The target is Migration and invasion enhancer 1, from Tephritidae.

Target sequence: MENLNKISTAMGKSIQVDVEHCGLCAAHARQCRSLQKYIMNEQPDTDLVCRAGRRGSFEVVINGMLVHSKLQTQAFPSQDDILQRVKNVQAGLPPNYIKAENICTLM

Starting binder: NEEEDFKSEEDLIEAMRNARNLMSEAESNPDGLKSKEDRKLYREYQRHFARAKRLYKEYKAAHQ

Modelled complex:
Amino acid sequence: MENLNKISTAMGKSIQVDVEHCGLCAAHARQCRSLQKYIMNEQPDTDLVCRAGRRGSFEVVINGMLVHSKLQTQAFPSQDDILQRVKNVQAGLPPNYIKAENICTLM
Amino acid sequence: NEEEDFKSEEDLIEAMRNARNLMSEAESNPDGLKSKEDRKLYREYQRHFARAKRLYKEYKAAHQ
């Protein structure tokens, strides 16, 4: 029996991350490439795609849910925060799930 | 630094691809070139592409 297990890594089991970033700035493309390498090294089954879009954008969408917006926050996301959201989805949780003990005390 | 220009061959290739994709999206979208702002942005994409292409040719000539 010929074993085709090696092709299983091409199956569509990965989490899909879509990043729209400013298409007029090399720094935004580099940031997306850096995030892509970090996330995919930590979670090999995650597919992260960088796409040029609106000026000033860096918009991270995980499985169709927007989890970070540079257009709104005026900041790039923390790479560790994005990684945690990917891990949440892999565990069957919403991307924005935060355990109570992991939140900075608000009051 | 987010404002720095191209730092590598990969940056130049990406810039040409990104600018071309943005121009193509605007051309194929019925609303993509309606406003003066959209057409001005399209010209910015064209200039970005031309600059990246010129620098890429210079890079390749220097590194054959």
């Amino acid at each position: 029996m010929e074993n085709l297990n090696k092709i299983s890594t091409a199956m569509g089991k990965s989490i899909q991350v879509d990043v729209e970033h400013c298409g007029l700035c090399a720094a935004h493309a580099r940031q997306c490439r850096s995030l892509q390498k970090y996330i995919m090294n930590e979670q090999p089954d995650t597919d992260l795609v960088c796409r040029a879009g609106r000026r000033g954008s860096f918009e991270v969408v995980i499985n169709g849910m927007l989890v970070h917006s540079k257009l709104q926050t005026q900041a790039f996301p923390s790479q560790d925060d994005i990684l945690q959201r990917v891990k949440n989805v892999q565990a069957g949780l919403p991307p924005n799930y935060i355990k109570a003990e992991n939140i900075c005390t608000l009051m | 630094n987010e404002e720095e220009d191209f730092k590598s061959e990969e940056d130049l290739i990406e810039a040409m691809r990104n600018a071309r994709n943005l121009m193509s999206e605007a051309e194929s979208n019925p609303d993509g070139l309606k406003s003066k702002e959209d057409r001005k942005l399209y010209r910015e994409y064209q200039r970005h592409f031309a600059r990246a292409k010129r620098l890429y040719k210079e890079y390749k000539a220097a590194h054959q």

Every structure and binding effect described here is a computational prediction, with no experimental measurement behind it.

## Round 1

What happens when the binder takes p.Glu14Arg and p.Glu25Asp? The pair is predicted to be severely damaging, and no reliable complex emerges. In the binder's first helix, Glu14 forms a salt bridge with target Arg33, while Glu25 has no steady partner. Putting arginine opposite arginine plausibly turns attraction into repulsion.

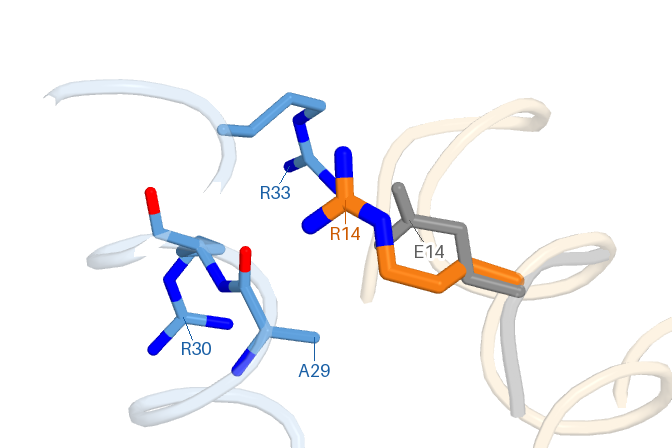
p.Glu14Arg near target Ala29, Arg30 and Arg33, overlaid on the earlier pose, with the old side chain gray, the new orange and target residues blue. Each close-up shows one of several predicted models, with close polar atoms joined by dashes; some don't hold up in repeat predictions, and the text doesn't count them.

## Round 2

How do p.Glu44Lys and p.Tyr45Trp fare in the second helix? The calculation strongly disfavors them and cannot place the binder with confidence. In the starting design, Glu44 pairs with target Arg55 and Tyr45 rests on target Leu24. Lysine reverses the charge and tryptophan adds bulk, so either could be responsible.

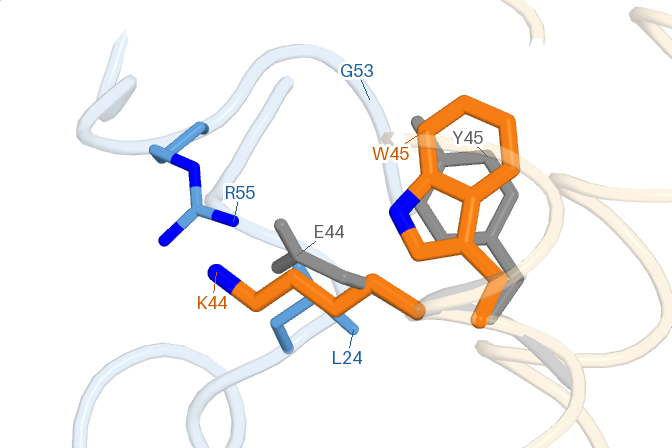
p.Tyr45Trp and p.Glu44Lys on the earlier pose, beside target Leu24, Gly53 and Arg55.

## Round 3

What about p.Glu2Pro with p.Lys7Glu, both in the opening loop? This variant is predicted to bind more tightly and becomes the running best. Lys7 holds a positive charge against target Arg30, whereas Glu7 keeps the packing and adds a salt bridge, the likely source of the gain. Pro2 gives up only a faint touch on target Cys25.

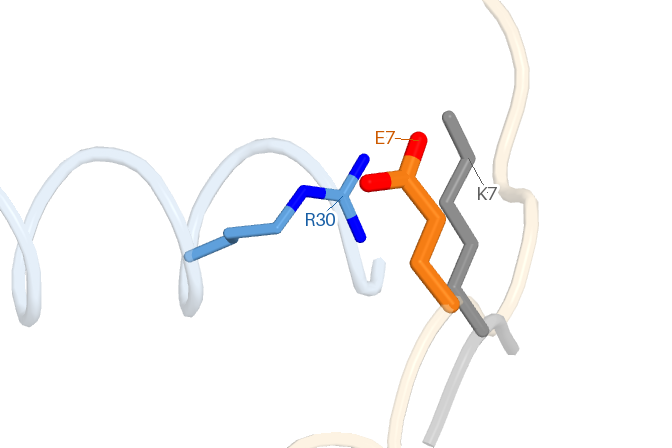
p.Lys7Glu beside target Arg30.

## Round 4

Does the binder gain or lose from p.Glu4Asp and p.Tyr45His? They are expected to reduce affinity sharply, leaving no dependable pose. Binder Glu4 lies against target Cys25, and Tyr45 against target Leu24. Both replacements are smaller and may fall short of these partners.

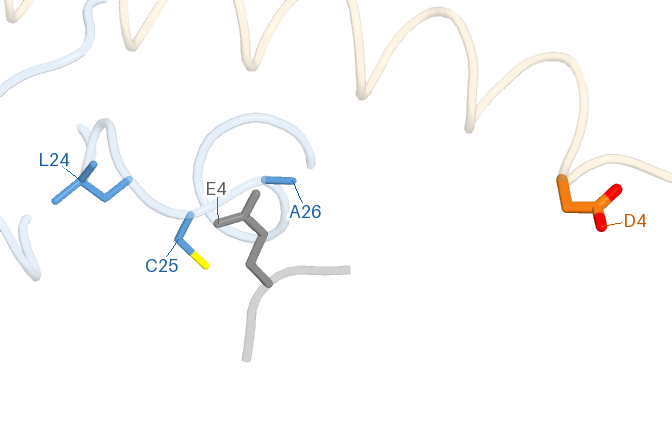
p.Glu4Asp on the earlier pose, near target Leu24, Cys25 and Ala26.

## Round 5

And if the substitutions are p.Glu4Phe and p.Glu44Ala? Binding is predicted to weaken greatly, with the binder's placement uncertain. Phenylalanine puts a bulky ring where Glu4 meets target Cys25. Alanine cannot reproduce Glu44's salt bridge to target Arg55 and offers less surface to target Leu24.

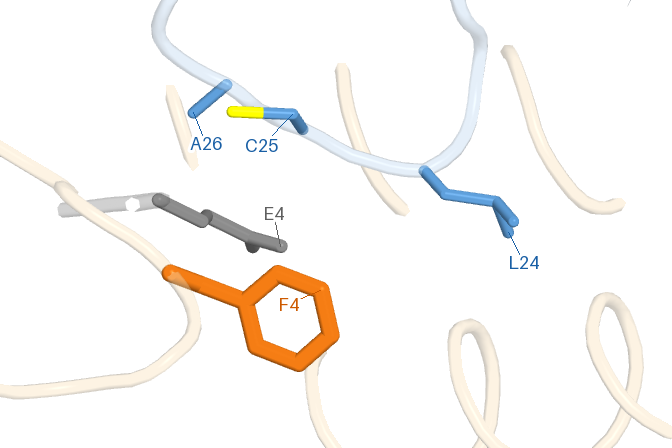
p.Glu4Phe near target Leu24, Cys25 and Ala26.

## Round 6

What follows from p.Leu22Tyr and p.Arg47Glu, one in each helix? They are predicted to strengthen binding, and both join the running best. Leu22 sits on target Gly23 and Ala52; Tyr22 moves to target Gly53. Binder Tyr45 now packs against Gly23 and Ala52 and hydrogen-bonds to the Gly23 backbone, suggesting a closer fit. Position 47 has no steady contact either way, though an acid might suit this arginine-rich surface from a distance.

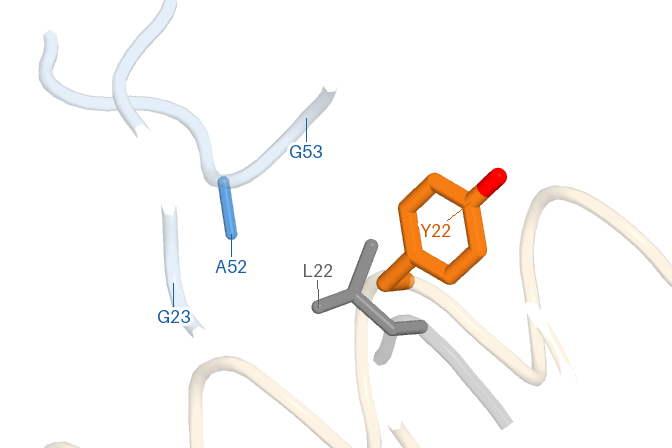
p.Leu22Tyr with target Gly23, Ala52 and Gly53.

## Round 7

How does the design respond to p.Phe6Tyr and p.Glu25Pro? The calculation disfavors the pair. Tyr6 meets target Ala26 as Phe6 does, and Pro25 loses only a grazing contact with target Arg51. Elsewhere, binder Glu7 and Asp11 stop packing on target Arg30, and Asp11 loses its bridge to target Arg33. Proline may distort the first helix.

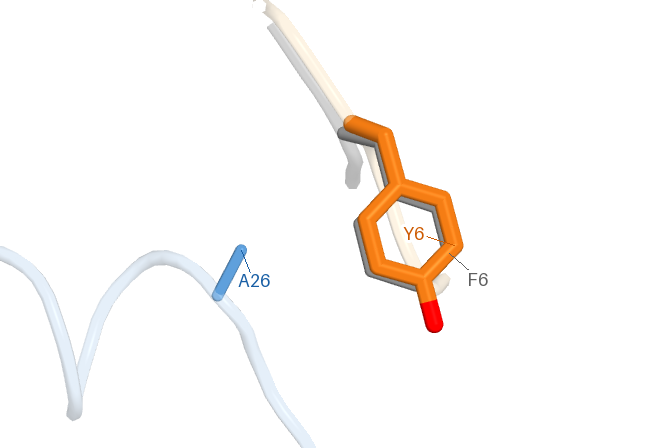
p.Phe6Tyr beside target Ala26.

## Round 8

Where do p.Leu41Glu and p.Tyr45Leu take the design? It is predicted to bind far more weakly, without a convincing pose. Binder Leu41 only brushes the target. Tyr45, however, covers target Gly23, Leu24, Ala52 and Gly53 and hydrogen-bonds to both glycine backbones. Leucine has neither its flat ring nor its hydroxyl.

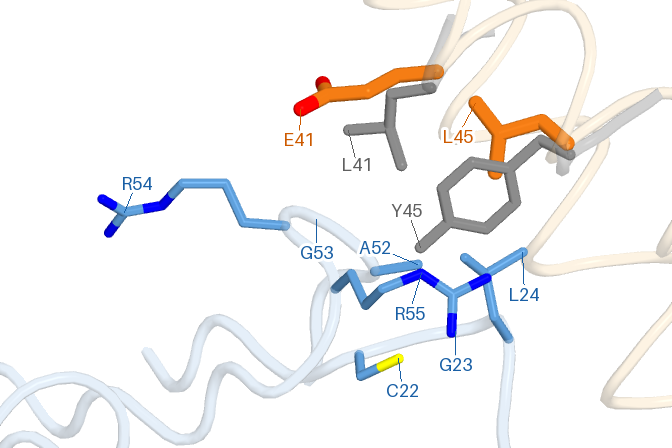
p.Tyr45Leu and p.Leu41Glu on the earlier pose, near target Gly23, Leu24, Gly53 and Arg55.

## Round 9

Is the answer different when p.Leu41Ile accompanies p.Tyr45Leu? No, this too is predicted to be highly damaging, and the complex is unresolved. Isoleucine keeps the peripheral position 41 hydrophobic, so suspicion shifts toward the shared loss of Tyr45 and its backbone hydrogen bonds.

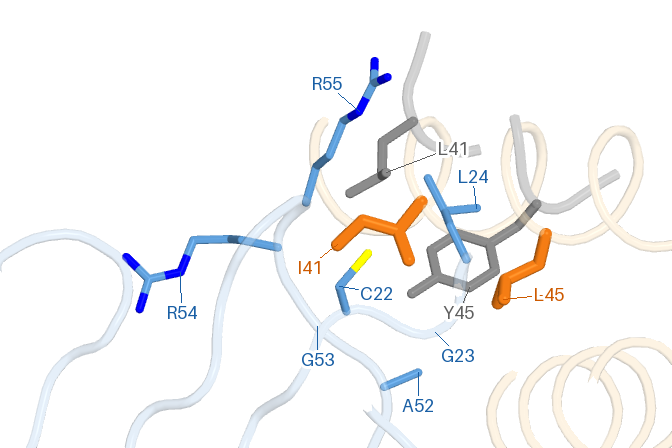
p.Tyr45Leu and p.Leu41Ile near target Gly23, Leu24, Ala52 and Gly53.

## Round 10

What if p.Phe6Tyr comes with p.Glu25Gln? Affinity is expected to fall. Gln25 still grazes target Arg51, but Tyr6 has no steady hold on target Ala26. Binder Glu7 loses its packing on target Arg30, and Glu10 parts from target Arg33. Proline therefore need not explain round 7: both variants add a hydroxyl at 6 and remove an acid at 25, and either may matter.

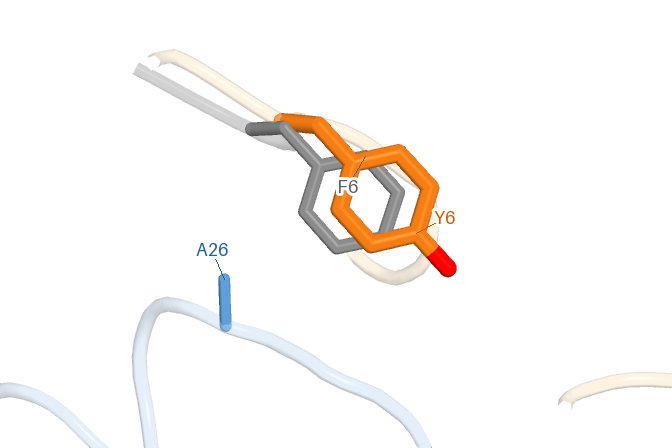
p.Phe6Tyr with target Ala26.

## Round 11

What do p.Pro2Glu and p.Glu44Val do together? They are predicted to weaken binding. Neither residue at position 2 engages the target steadily. Val44 still packs on target Leu24 but cannot pair with target Arg55, suggesting that the acid matters. Binder Glu10 and Asp11 also lose packing on target Arg33 and Arg30, respectively.

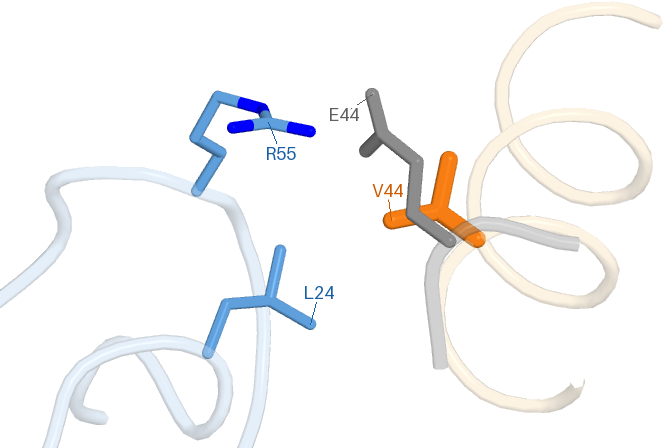
p.Glu44Val beside target Leu24 and Arg55.

## Round 12

How do p.Glu10Arg and p.Glu44Pro compare with the running best? The variant is predicted to bind more weakly. Arg10 still lies against target Arg33, but like charges replace a salt bridge. Pro44 keeps contact with target Leu24, forfeits the bridge to target Arg55 and may strain its helix. Binder Glu14 also leaves target Ala29.

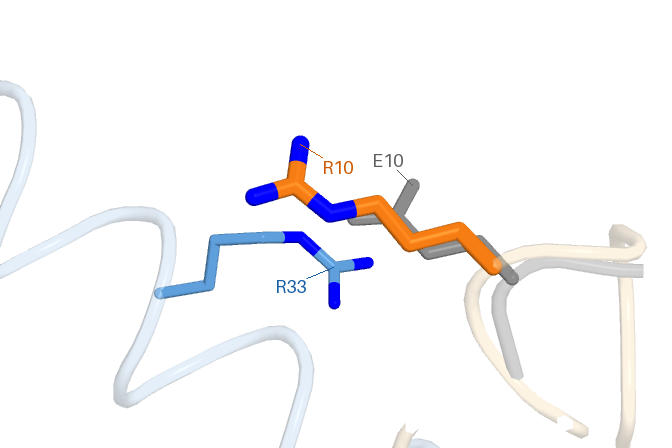
p.Glu10Arg beside target Arg33.

## Round 13

What comes of pairing p.Leu41Ile with p.Tyr45Arg? The calculation heavily disfavors it and yields no trustworthy pose. Arginine can donate hydrogen bonds, but it is flexible and charged, probably a poor stand-in for a ring lying across target Gly23 and Gly53, close to target Arg54 and Arg55.

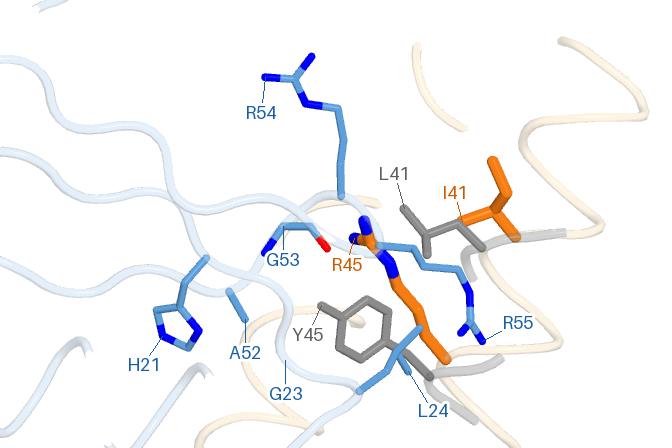
p.Tyr45Arg and p.Leu41Ile on the earlier pose, near target Gly23, Gly53, Arg54 and Arg55.

## Round 14

Which way do p.Glu7Asp and p.Tyr22Arg move the prediction? They are expected to reduce affinity. The shorter Asp7 keeps the salt bridge to target Arg30 but loses the packing. Arg22 contacts target Ala52 in place of Gly53, bringing positive charge to an already basic surface. Either change could account for the decline.

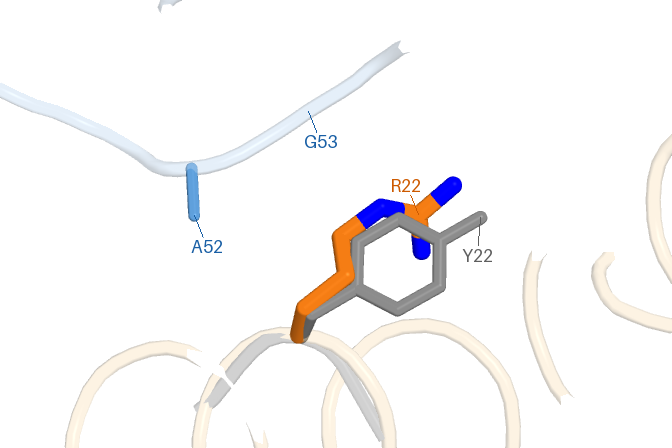
p.Tyr22Arg with target Ala52 and Gly53.

## Round 15

What results from p.Asn18Phe alongside p.Tyr45Leu? The combination is predicted to weaken binding drastically, with no clear docking arrangement. Binder Asn18 rests on target Ala52, where phenylalanine might be crowded. Yet Leu45 fares as poorly with other partners, so the ring at 18 need not be the cause.

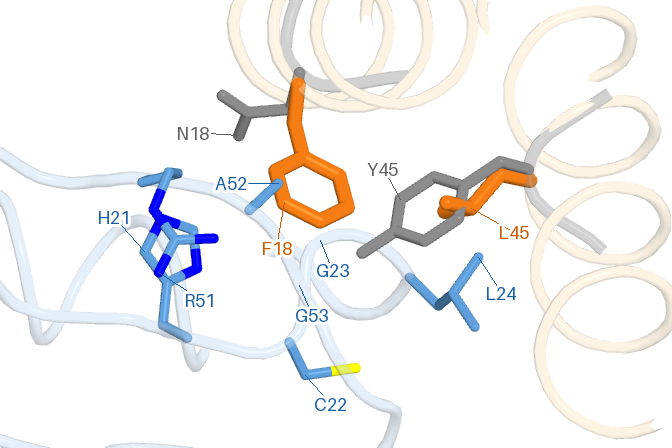
p.Tyr45Leu and p.Asn18Phe on the earlier pose, near target Gly23, Leu24, Arg51 and Ala52.

## Round 16

And p.Asp11Gln with p.Tyr45Asp? These are expected to reduce affinity steeply, and no credible complex forms. Neutral glutamine cannot keep Asp11's salt bridges to target Arg30 and Arg33. Aspartate is short and charged, seemingly ill suited to the uncharged patch that Tyr45 covers.

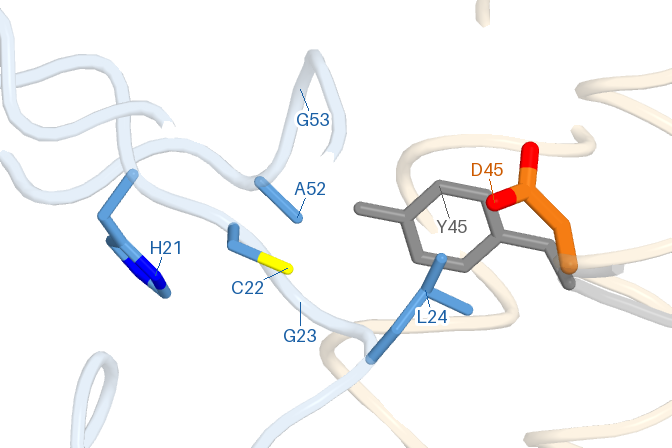
p.Tyr45Asp on the earlier pose, near target Gly23, Leu24, Ala52 and Gly53.

## Round 17

What is the effect of p.Glu10Trp and p.Asn18Gly in the first helix? The pair is predicted to be advantageous and enters the running best. Trp10 trades a salt bridge with target Arg33 for packing across target Ala29, Arg30 and Arg33, while Gly18 only skims target Ala52. Binder Asp11 loses its Arg30 packing and Arg33 bridge, and Glu14 leaves Ala29. Aromatic rings pack well against arginine, which may outweigh these losses, although tryptophan's share cannot be separated from glycine's.

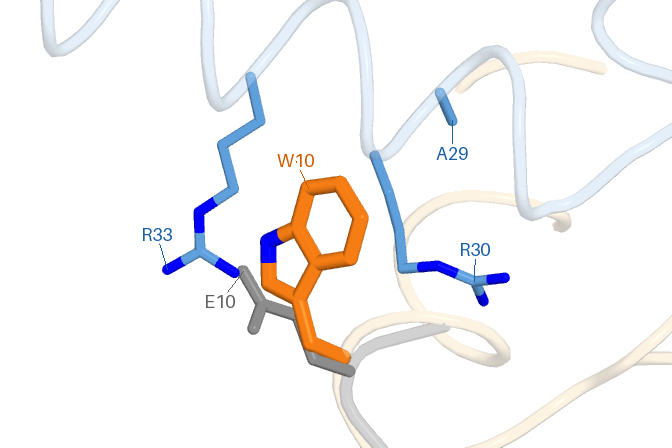
p.Glu10Trp with target Ala29, Arg30 and Arg33.

## What the target wants

The best design overall carries the substitutions from rounds 3, 6 and 17. It is predicted to bind far more tightly than the start, with a confidently modelled interface.

Final binder: NPEEDFESEWDLIEAMRGARNYMSEAESNPDGLKSKEDRKLYREYQEHFARAKRLYKEYKAAHQ

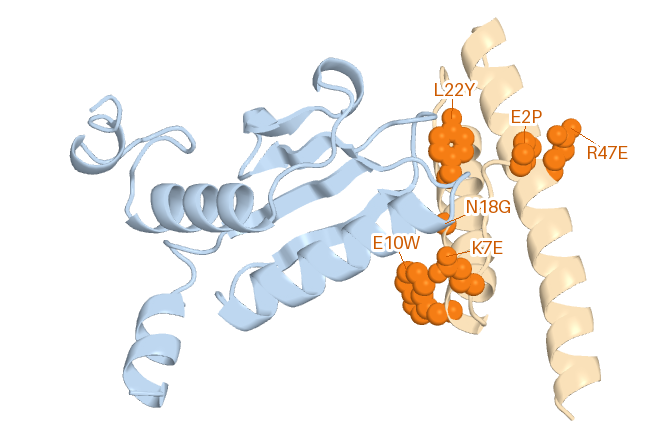
The final complex, with the target pale blue, the binder pale orange and side chains that differ from the start as orange spheres.

Against the target's helix, the predictions favor acids and a broad aromatic ring. Binder Glu7 and Asp11 pair with target Arg30, and Trp10 spans target Ala29, Arg30 and Arg33. Nearby, binder Glu4 packs on target Cys25 and hydrogen-bonds to the backbone of target Ala26, while the backbone of binder Asp5 bonds to Arg30.

At the target's loops, the predictions favor tyrosines with a neighboring acid. Binder Tyr45 covers target Gly23, Leu24, Ala52 and Gly53 and bonds to the glycine backbones, flanked by binder Tyr22 on Gly53 and His48 on Gly23 and Leu24. Binder Glu44 supplies the charge for target Arg55.

The calculations argue against positive charges facing the target's arginines, against removing the acid at binder position 44, and above all against replacing Tyr45. Glu4 and Phe6 also seem worth keeping. Since substitutions always come in pairs here, each of these preferences remains an inference.